# Fitting a nanobody to a clostridial phospholipase C/D domain protein

The surface that this nanobody came to cover was mostly helical, with a few loop residues alongside. It mixed charged and polar side chains, such as glutamate, lysine and glutamine, with leucines and aromatic rings, and it belonged to a phospholipase C/D domain-containing protein from Clostridium.

The target sequence: MKLKTHLFIAKKIINNNKDNVLLKYYSPFFYLGTILPDLIASYKVHPHYFEESSEYVYSKIEKISNSGKLNIFNSIRAGIIVHYLCDFCCYAHIRGNFNSLRKHLKYENDLEKFILDEESSEVAIDNNINTENSNILYEPETLNSYIIEQIKLYRLGDPSYKWDYTNATDVCSTVFNSLFNLCTSYSIIYRKLAFTN

The starting nanobody: QVQLVESGGGLVQAGGSLRLSCAASGFTFSEATLHWYRQAPGKEREWVAAIGSILGTTHYADSVKGRFTISRDNAKNTVYLQMNSLKPEDTAVYYCNVLRSFSIDDDDNYWGQGTQVTVSA

Co-folded model of the target and the binder:
Amino acid sequence: MKLKTHLFIAKKIINNNKDNVLLKYYSPFFYLGTILPDLIASYKVHPHYFEESSEYVYSKIEKISNSGKLNIFNSIRAGIIVHYLCDFCCYAHIRGNFNSLRKHLKYENDLEKFILDEESSEVAIDNNINTENSNILYEPETLNSYIIEQIKLYRLGDPSYKWDYTNATDVCSTVFNSLFNLCTSYSIIYRKLAFTN
Amino acid sequence: QVQLVESGGGLVQAGGSLRLSCAASGFTFSEATLHWYRQAPGKEREWVAAIGSILGTTHYADSVKGRFTISRDNAKNTVYLQMNSLKPEDTAVYYCNVLRSFSIDDDDNYWGQGTQVTVSA
Repeated sequence: MKLKTHLFIAKKIINNNKDNVLLKYYSPFFYLGTILPDLIASYKVHPHYFEESSEYVYSKIEKISNSGKLNIFNSIRAGIIVHYLCDFCCYAHIRGNFNSLRKHLKYENDLEKFILDEESSEVAIDNNINTENSNILYEPETLNSYIIEQIKLYRLGDPSYKWDYTNATDVCSTVFNSLFNLCTSYSIIYRKLAFTN
Repeated sequence: QVQLVESGGGLVQAGGSLRLSCAASGFTFSEATLHWYRQAPGKEREWVAAIGSILGTTHYADSVKGRFTISRDNAKNTVYLQMNSLKPEDTAVYYCNVLRSFSIDDDDNYWGQGTQVTVSA
């Protein structure tokens, strides 16, 4: 996806949590992370395709989980994760779909136009898996499995700009909310176990 | 051995409803992603709906969205497809499918025998 597309999706994720003062403070670092892979040409080391860079995404998730801290570095890491997940939910980033850079970039331009012009805020609002904090995964390994499952489900559906946007917002918001939960509170399950032992 | 057995197909008039069931055995059902596919005569098999294992997230092909509902019961090892507002274009053999994902390139893919759904005008 293009830089403005990444920022638009990142803003949708933050706006669903706009009442959280800590998240508001760290949101500029999250936005930086969502654009950083395009700015530093990370595609040369970690290509923006699921087959090559899924383990890079998992390593970032593991670092956030092992730290358990909401800070500048983990906010940037969360942004990098969301950047890659957006690209994994893009038809132009499925291996074999486009053989030319021109067709790849044209698809991304048209996708950006769809997302920005339609406001597709109806799509994001109507996406019931979407924009609520109810979809939280408490374990990093479950989060990795969720990502694999969702990318495979995405690849089975009929290709469209709406399909890309719907899946990108769903996967990215679920993963972001789960990472934020890991950084801001103990799991209710772990707290209950600690009190019962 | 993996087994998938579809049932609930039949003949129905346009605008009617059917509920398909798929009973599964021979694998850990709660960890599997469940799908429905269909194949009309002379057409390629097409994906219809899926339900995830982790959050139970549902996905639908555009042609069935709002009319069909996929659900799962992990206690019964069963996946369902509720089909409402049926159209003659929905006439097909419906297949249950299990996709177990170990990586993006490593699939365990199992199919049932299919159940016929016929929608009369």

Every structure and outcome here came from computed predictions of the interface, and nothing was measured. Residues are numbered sequentially along each chain, without an antibody numbering scheme. Each round began from the best design so far.

Round 1. The replacement G56->F put an aromatic ring into the binder's CDR2 loop. The glycine had no contacts to assign, since the starting design could not be placed reliably on the target. Upon this change, the complex was predicted to form more readily, and F56 was kept. The binder now had a defined position, but the ring only grazed target N130, which hardly explained the gain. Giving up a flexible glycine may have steadied the loop.

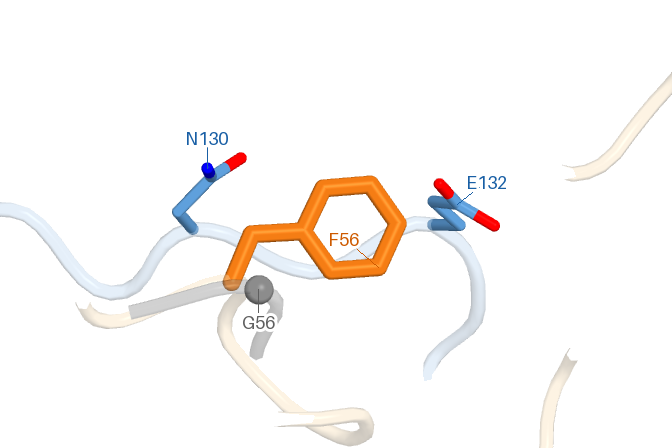
G56->F near target N130 and E132, with the old side chain in gray, the new one in orange and target residues in blue. Each close-up shows one of several predicted models, with close polar atoms joined by dashes; the text counts only contacts that most of the models share.

Round 2. S53->V replaced a CDR2 serine that made both side-chain and backbone hydrogen bonds with target E149. Once it was made, the binder was expected to grip far more loosely than the best design so far. No dependable binding arrangement remained. Valine lacks a hydroxyl and branches close to the backbone, so it probably removed a partner for the glutamate while also crowding it.

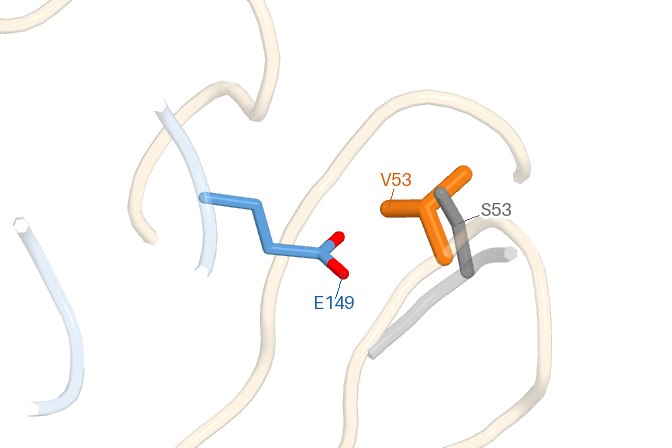
S53->V beside target E149.

Round 3. I104->V shortened a CDR3 side chain that lay against target F50, K152 and R155. The binder bearing it was predicted to stick better than the best design so far, and V104 was carried forward. The valine met F50 and E51 and gained a backbone hydrogen bond to K152, while binder D62 no longer sat near the like charge of target D158. Trimming one carbon may have let the loop settle closer.

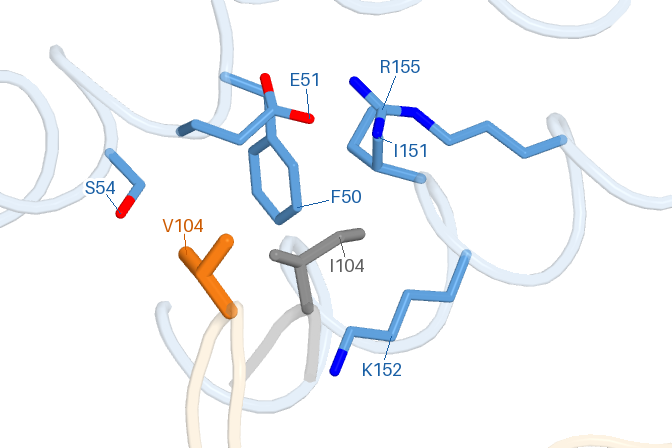
I104->V among target F50, E51, S54, I151, K152 and R155.

Round 4. S53->Q exchanged the serine bonded to target E149 for a longer polar residue. With this replacement, the modelled complex formed far less readily, and the binder's position became uncertain. Glutamine can donate hydrogen bonds, so polarity alone seemed insufficient here. Its amide probably reached too far for the space that serine occupied.

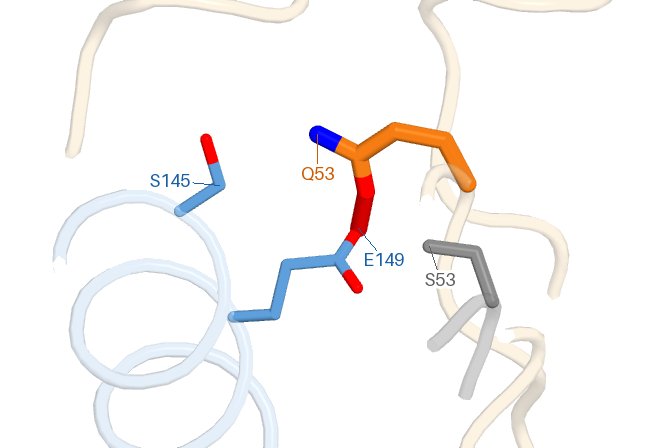
S53->Q with target S145 and E149.

Round 5. L55->V altered a CDR2 leucine that rested on target L137 and Y146. Once valine was in place, the computed grip was looser than that of the best design so far. V55 retained Y146 but lost L137, suggesting that it was too short to span this hydrophobic patch. Elsewhere, binder H59 lost its hydrogen bond to target Q150, and binder D62 came up against target D158, gaining a backbone hydrogen bond but bringing negative charges together.

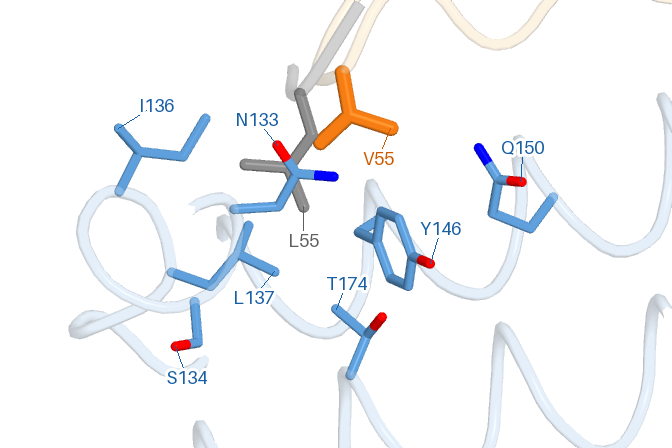
L55->V with surrounding target residues, including L137, Y146 and Q150.

Round 6. S53->A removed the hydroxyl through which the serine's side chain bonded to target E149. The alanine variant was predicted to stick worse than the best design so far. It stayed docked and preserved the backbone hydrogen bond, but the side-chain bond was gone, as was a contact between binder W47 and target L156. Set beside valine and glutamine, this suggested that small size preserved the fit and the hydroxyl strengthened it.

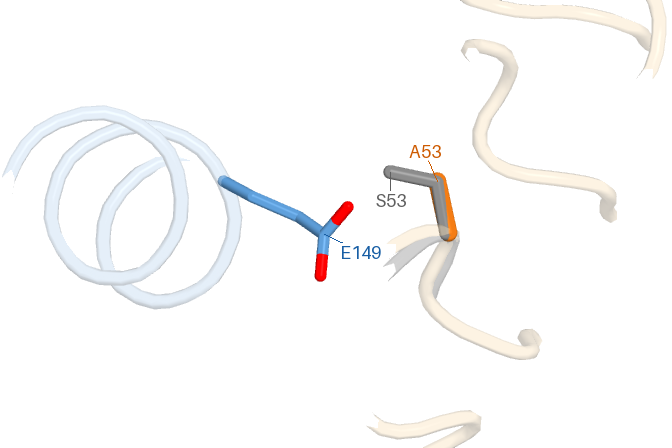
S53->A next to target E149.

Round 7. L99->R introduced a positive charge in CDR3, at a leucine with no consistent target contact. After this replacement, the complex was expected to form less readily, and the binder could not be positioned with confidence. No direct contact accounted for the loss. The leucine may have supported the loop from within the nanobody, a job poorly suited to arginine.

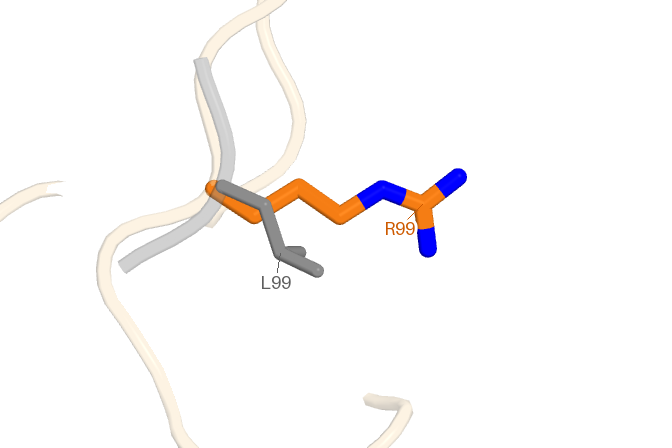
L99->R laid onto the earlier design's pose, with no target residue close enough to draw.

Round 8. L55->G stripped away the side chain that touched target L137 and Y146. Once it was gone, the binder was predicted to hold on far more loosely than the best design so far, and it had no settled place on the target. Glycine probably left the hydrophobic patch uncovered while making CDR2 more flexible.

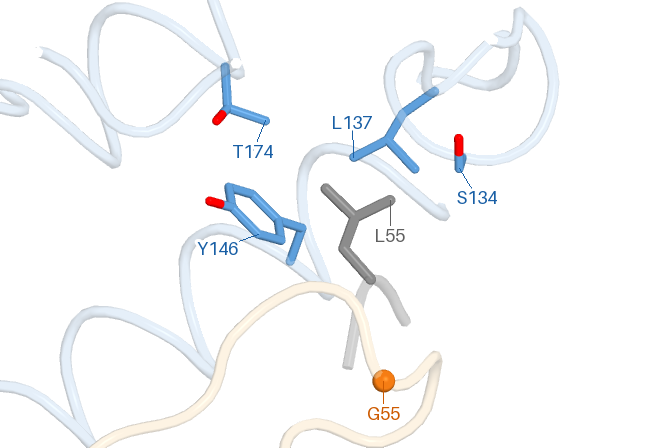
L55->G superimposed on the earlier design's pose, near target S134, L137, Y146 and T174.

Round 9. L55->M and D107->Q came together. The leucine had contacted target L137 and Y146, while the CDR3 aspartate had formed a salt bridge with target K152. In the prediction, the binder carrying both stuck far worse than the best design so far, and no trustworthy docking emerged. Methionine is more flexible than leucine, and neutral glutamine cannot make a salt bridge, so either replacement or both could have been responsible.

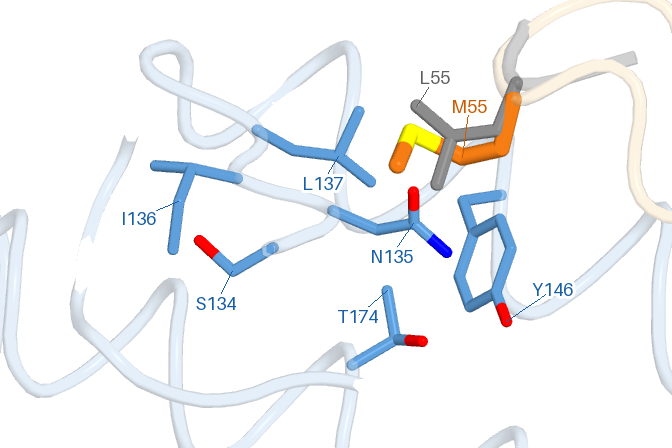
L55->M amid target residues including N135, L137 and Y146.

Round 10. S53->K put a positive charge in place of the serine hydrogen-bonded to target E149. Upon this replacement, the computed complex formed far less readily, with no clear binding orientation. Lysine and glutamate attract, but a salt bridge also needs suitable spacing, and the long side chain probably had too little room.

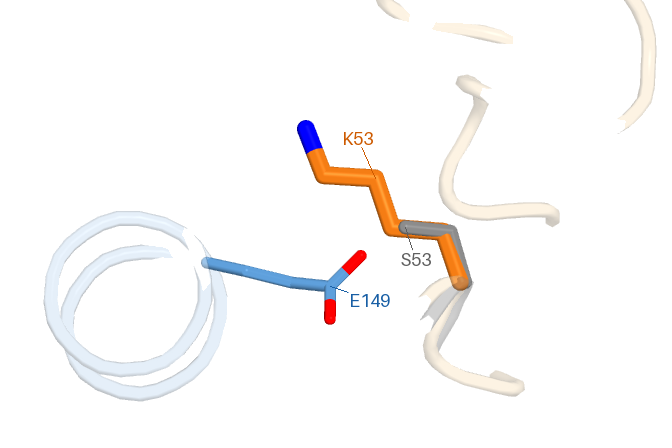
S53->K overlaid on the earlier design's pose beside target E149.

Round 11. T33->S took a methyl group from a CDR1 threonine that hydrogen-bonded to target E149 and leaned on L153. Once this was done, the binder was expected to grip more tightly than the best design so far, and S33 was kept. The serine lay against E149, without the threonine's hydrogen bond or its close contact with L153. The contacts therefore did not explain the gain, although a smaller residue may have eased the fit of its neighbours.

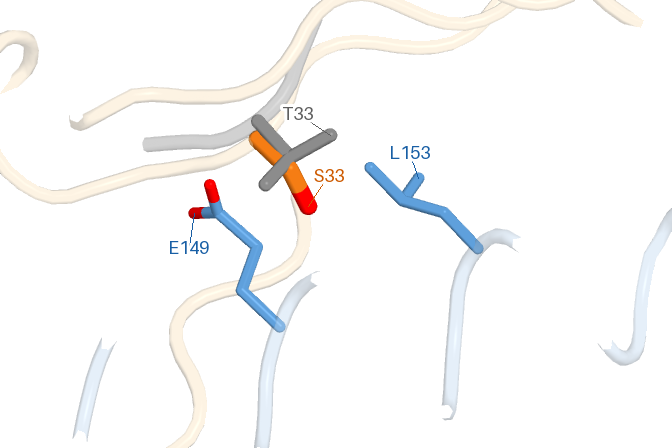
T33->S with target E149 and L153.

Round 12. D107->W swapped the aspartate salt-bridged to target K152 for a large aromatic residue. The binder bearing it was predicted to stick about as well as the best design so far, so D107 stayed. The tryptophan lay along target K152 and R155, binder L99 reached K152, and binder F102 met target S145 and E149. In exchange, K152 lost its packing with binder S101 and its backbone hydrogen bond with binder V104, and binder W47 parted from target L156. The gains and losses apparently cancelled.

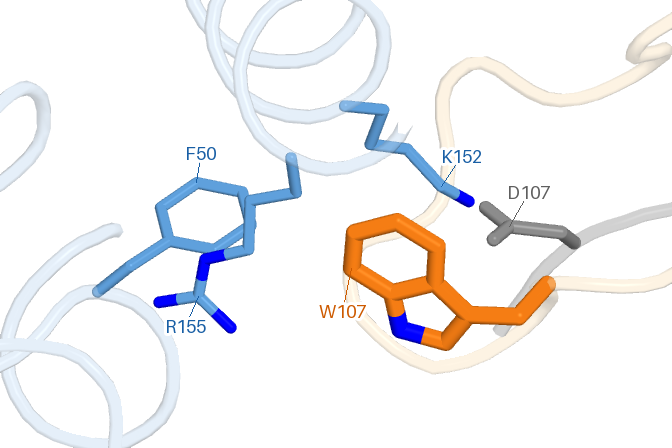
D107->W near target F50, K152 and R155, with the old binder laid onto the new pose.

Round 13. S101->I changed a CDR3 serine that both touched and hydrogen-bonded to target K152. With isoleucine there, the modelled complex formed less readily. I101 contacted target E149 and K152, and binder V104 picked up target I148, but the serine's hydrogen bond was lost. Extra hydrocarbon beside charged residues was probably a poor trade for a polar partner.

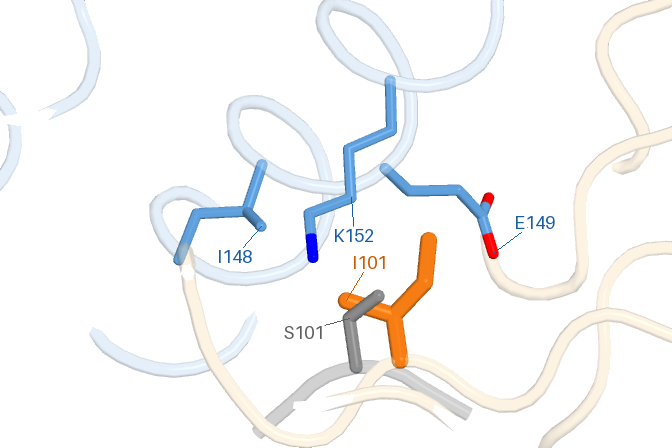
S101->I alongside target I148, E149 and K152.

Round 14. G52->H added a ring at a CDR2 glycine that only skimmed target E149 and L153. Once it was added, the predicted grip was far looser than that of the best design so far, and the binder no longer docked convincingly. The glycine's faint contacts may have marked a narrow gap that could not take histidine.

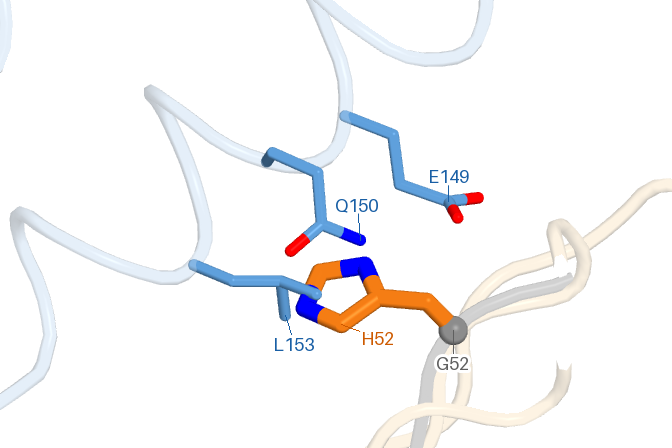
G52->H placed on the earlier design's pose, facing target E149, Q150 and L153.

Round 15. G52->A was paired with D105->F. The glycine lightly touched target E149 and L153, and the CDR3 aspartate had no lasting target contact. The binder with both was predicted to stick better than the best design so far, and both were carried forward. A52 brushed target E149, Q150 and L153, while F105 rested against target E51. Binder I54 gained a backbone hydrogen bond to E149 and binder T57 a hydrogen bond to Q150, although binder S33 eased away from E149 and binder H59 from target W163. Alanine may have firmed up CDR2, and phenylalanine may have helped by removing a negative charge near E51, but neither was tested alone.

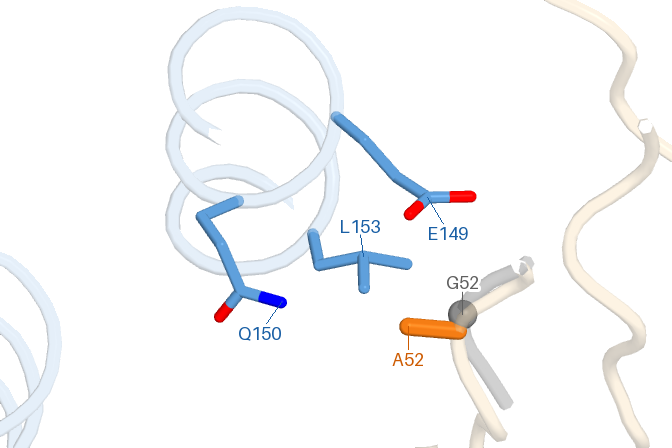
G52->A facing target E149, Q150 and L153.

Round 16. L55->I moved the branch point of the leucine, which by now touched target N135, L137 and Y146. Upon this replacement, the complex was predicted to form far less readily. Isoleucine touched the same residues, so the contacts offered no explanation. Exact shape may have mattered, though branching alone would not account for so large a drop, since the similarly branched valine had cost less in an earlier design.

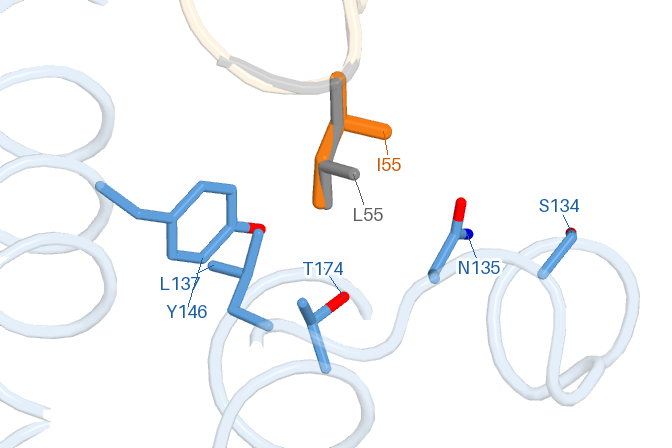
L55->I with target S134, N135, L137, Y146 and T174.

Round 17. S33->H enlarged the CDR1 serine, now in only glancing contact with target E149 and L153. Once histidine was in place, the binder was expected to grip far more loosely than the best design so far, and its placement became unreliable. Together with the preference for serine over threonine, this pointed to limited room at position 33.

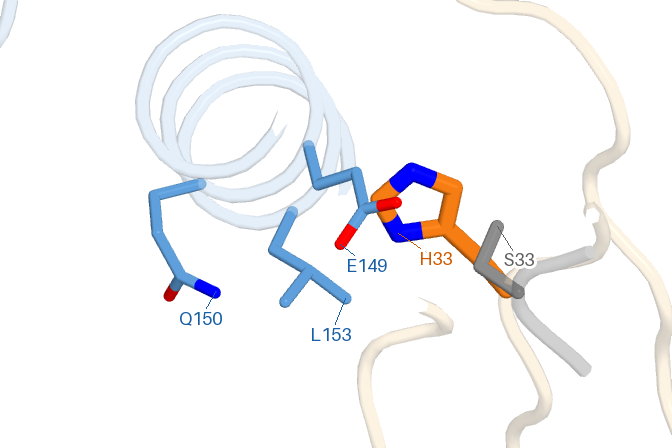
S33->H near target E149, Q150 and L153.

The best design overall was the one from round 15, carrying T33->S, G52->A, G56->F, I104->V and D105->F. It was predicted to bind far better than the starting nanobody, with a confidently modelled interface.

Its sequence: QVQLVESGGGLVQAGGSLRLSCAASGFTFSEASLHWYRQAPGKEREWVAAIASILFTTHYADSVKGRFTISRDNAKNTVYLQMNSLKPEDTAVYYCNVLRSFSVFDDDNYWGQGTQVTVSA

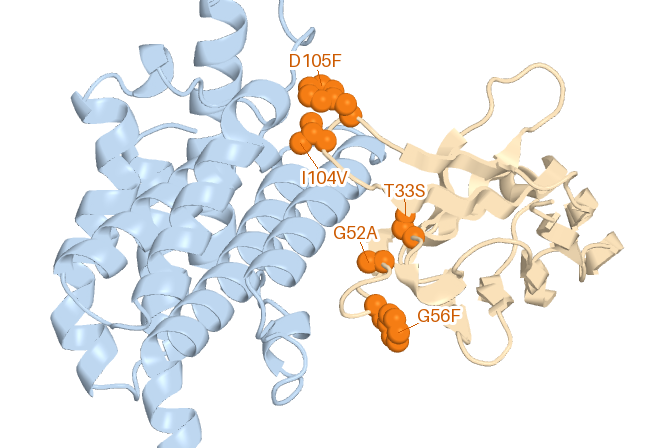
The whole final complex, with the target in pale blue, the binder in pale orange and the side chains that differ from the start as orange spheres.

The predictions favored a binder that held this target mainly through CDR2 and CDR3. In CDR2, S53 and I54 hydrogen-bonded to target E149 and T57 to target Q150, while I54 and L55 covered target L137 and Y146 and H59 met target L153. Small residues did best around E149: serine at binder positions 33 and 53, and glycine or alanine at 52. Position 55 favored leucine, and phenylalanine outperformed glycine at 56. From the framework, W47 added contact with target L156, G157 and W163.

In CDR3, the favored arrangement surrounded target K152 with a small polar serine at 101, backbone hydrogen bonds involving S103 and V104, and a salt bridge from D107, although tryptophan did about as well at 107. Hydrophobic residues suited the neighbouring surface, with a compact valine at 104 against target F50 and E51, and phenylalanine at 105, tested only alongside A52, against E51.

The predictions argued against bulk at binder positions 33, 52 and 53, even when its charge or polarity looked complementary. They also disfavored losing the hydroxyl at 53, placing isoleucine at 101 or arginine at 99, and shortening or reshaping the leucine at 55.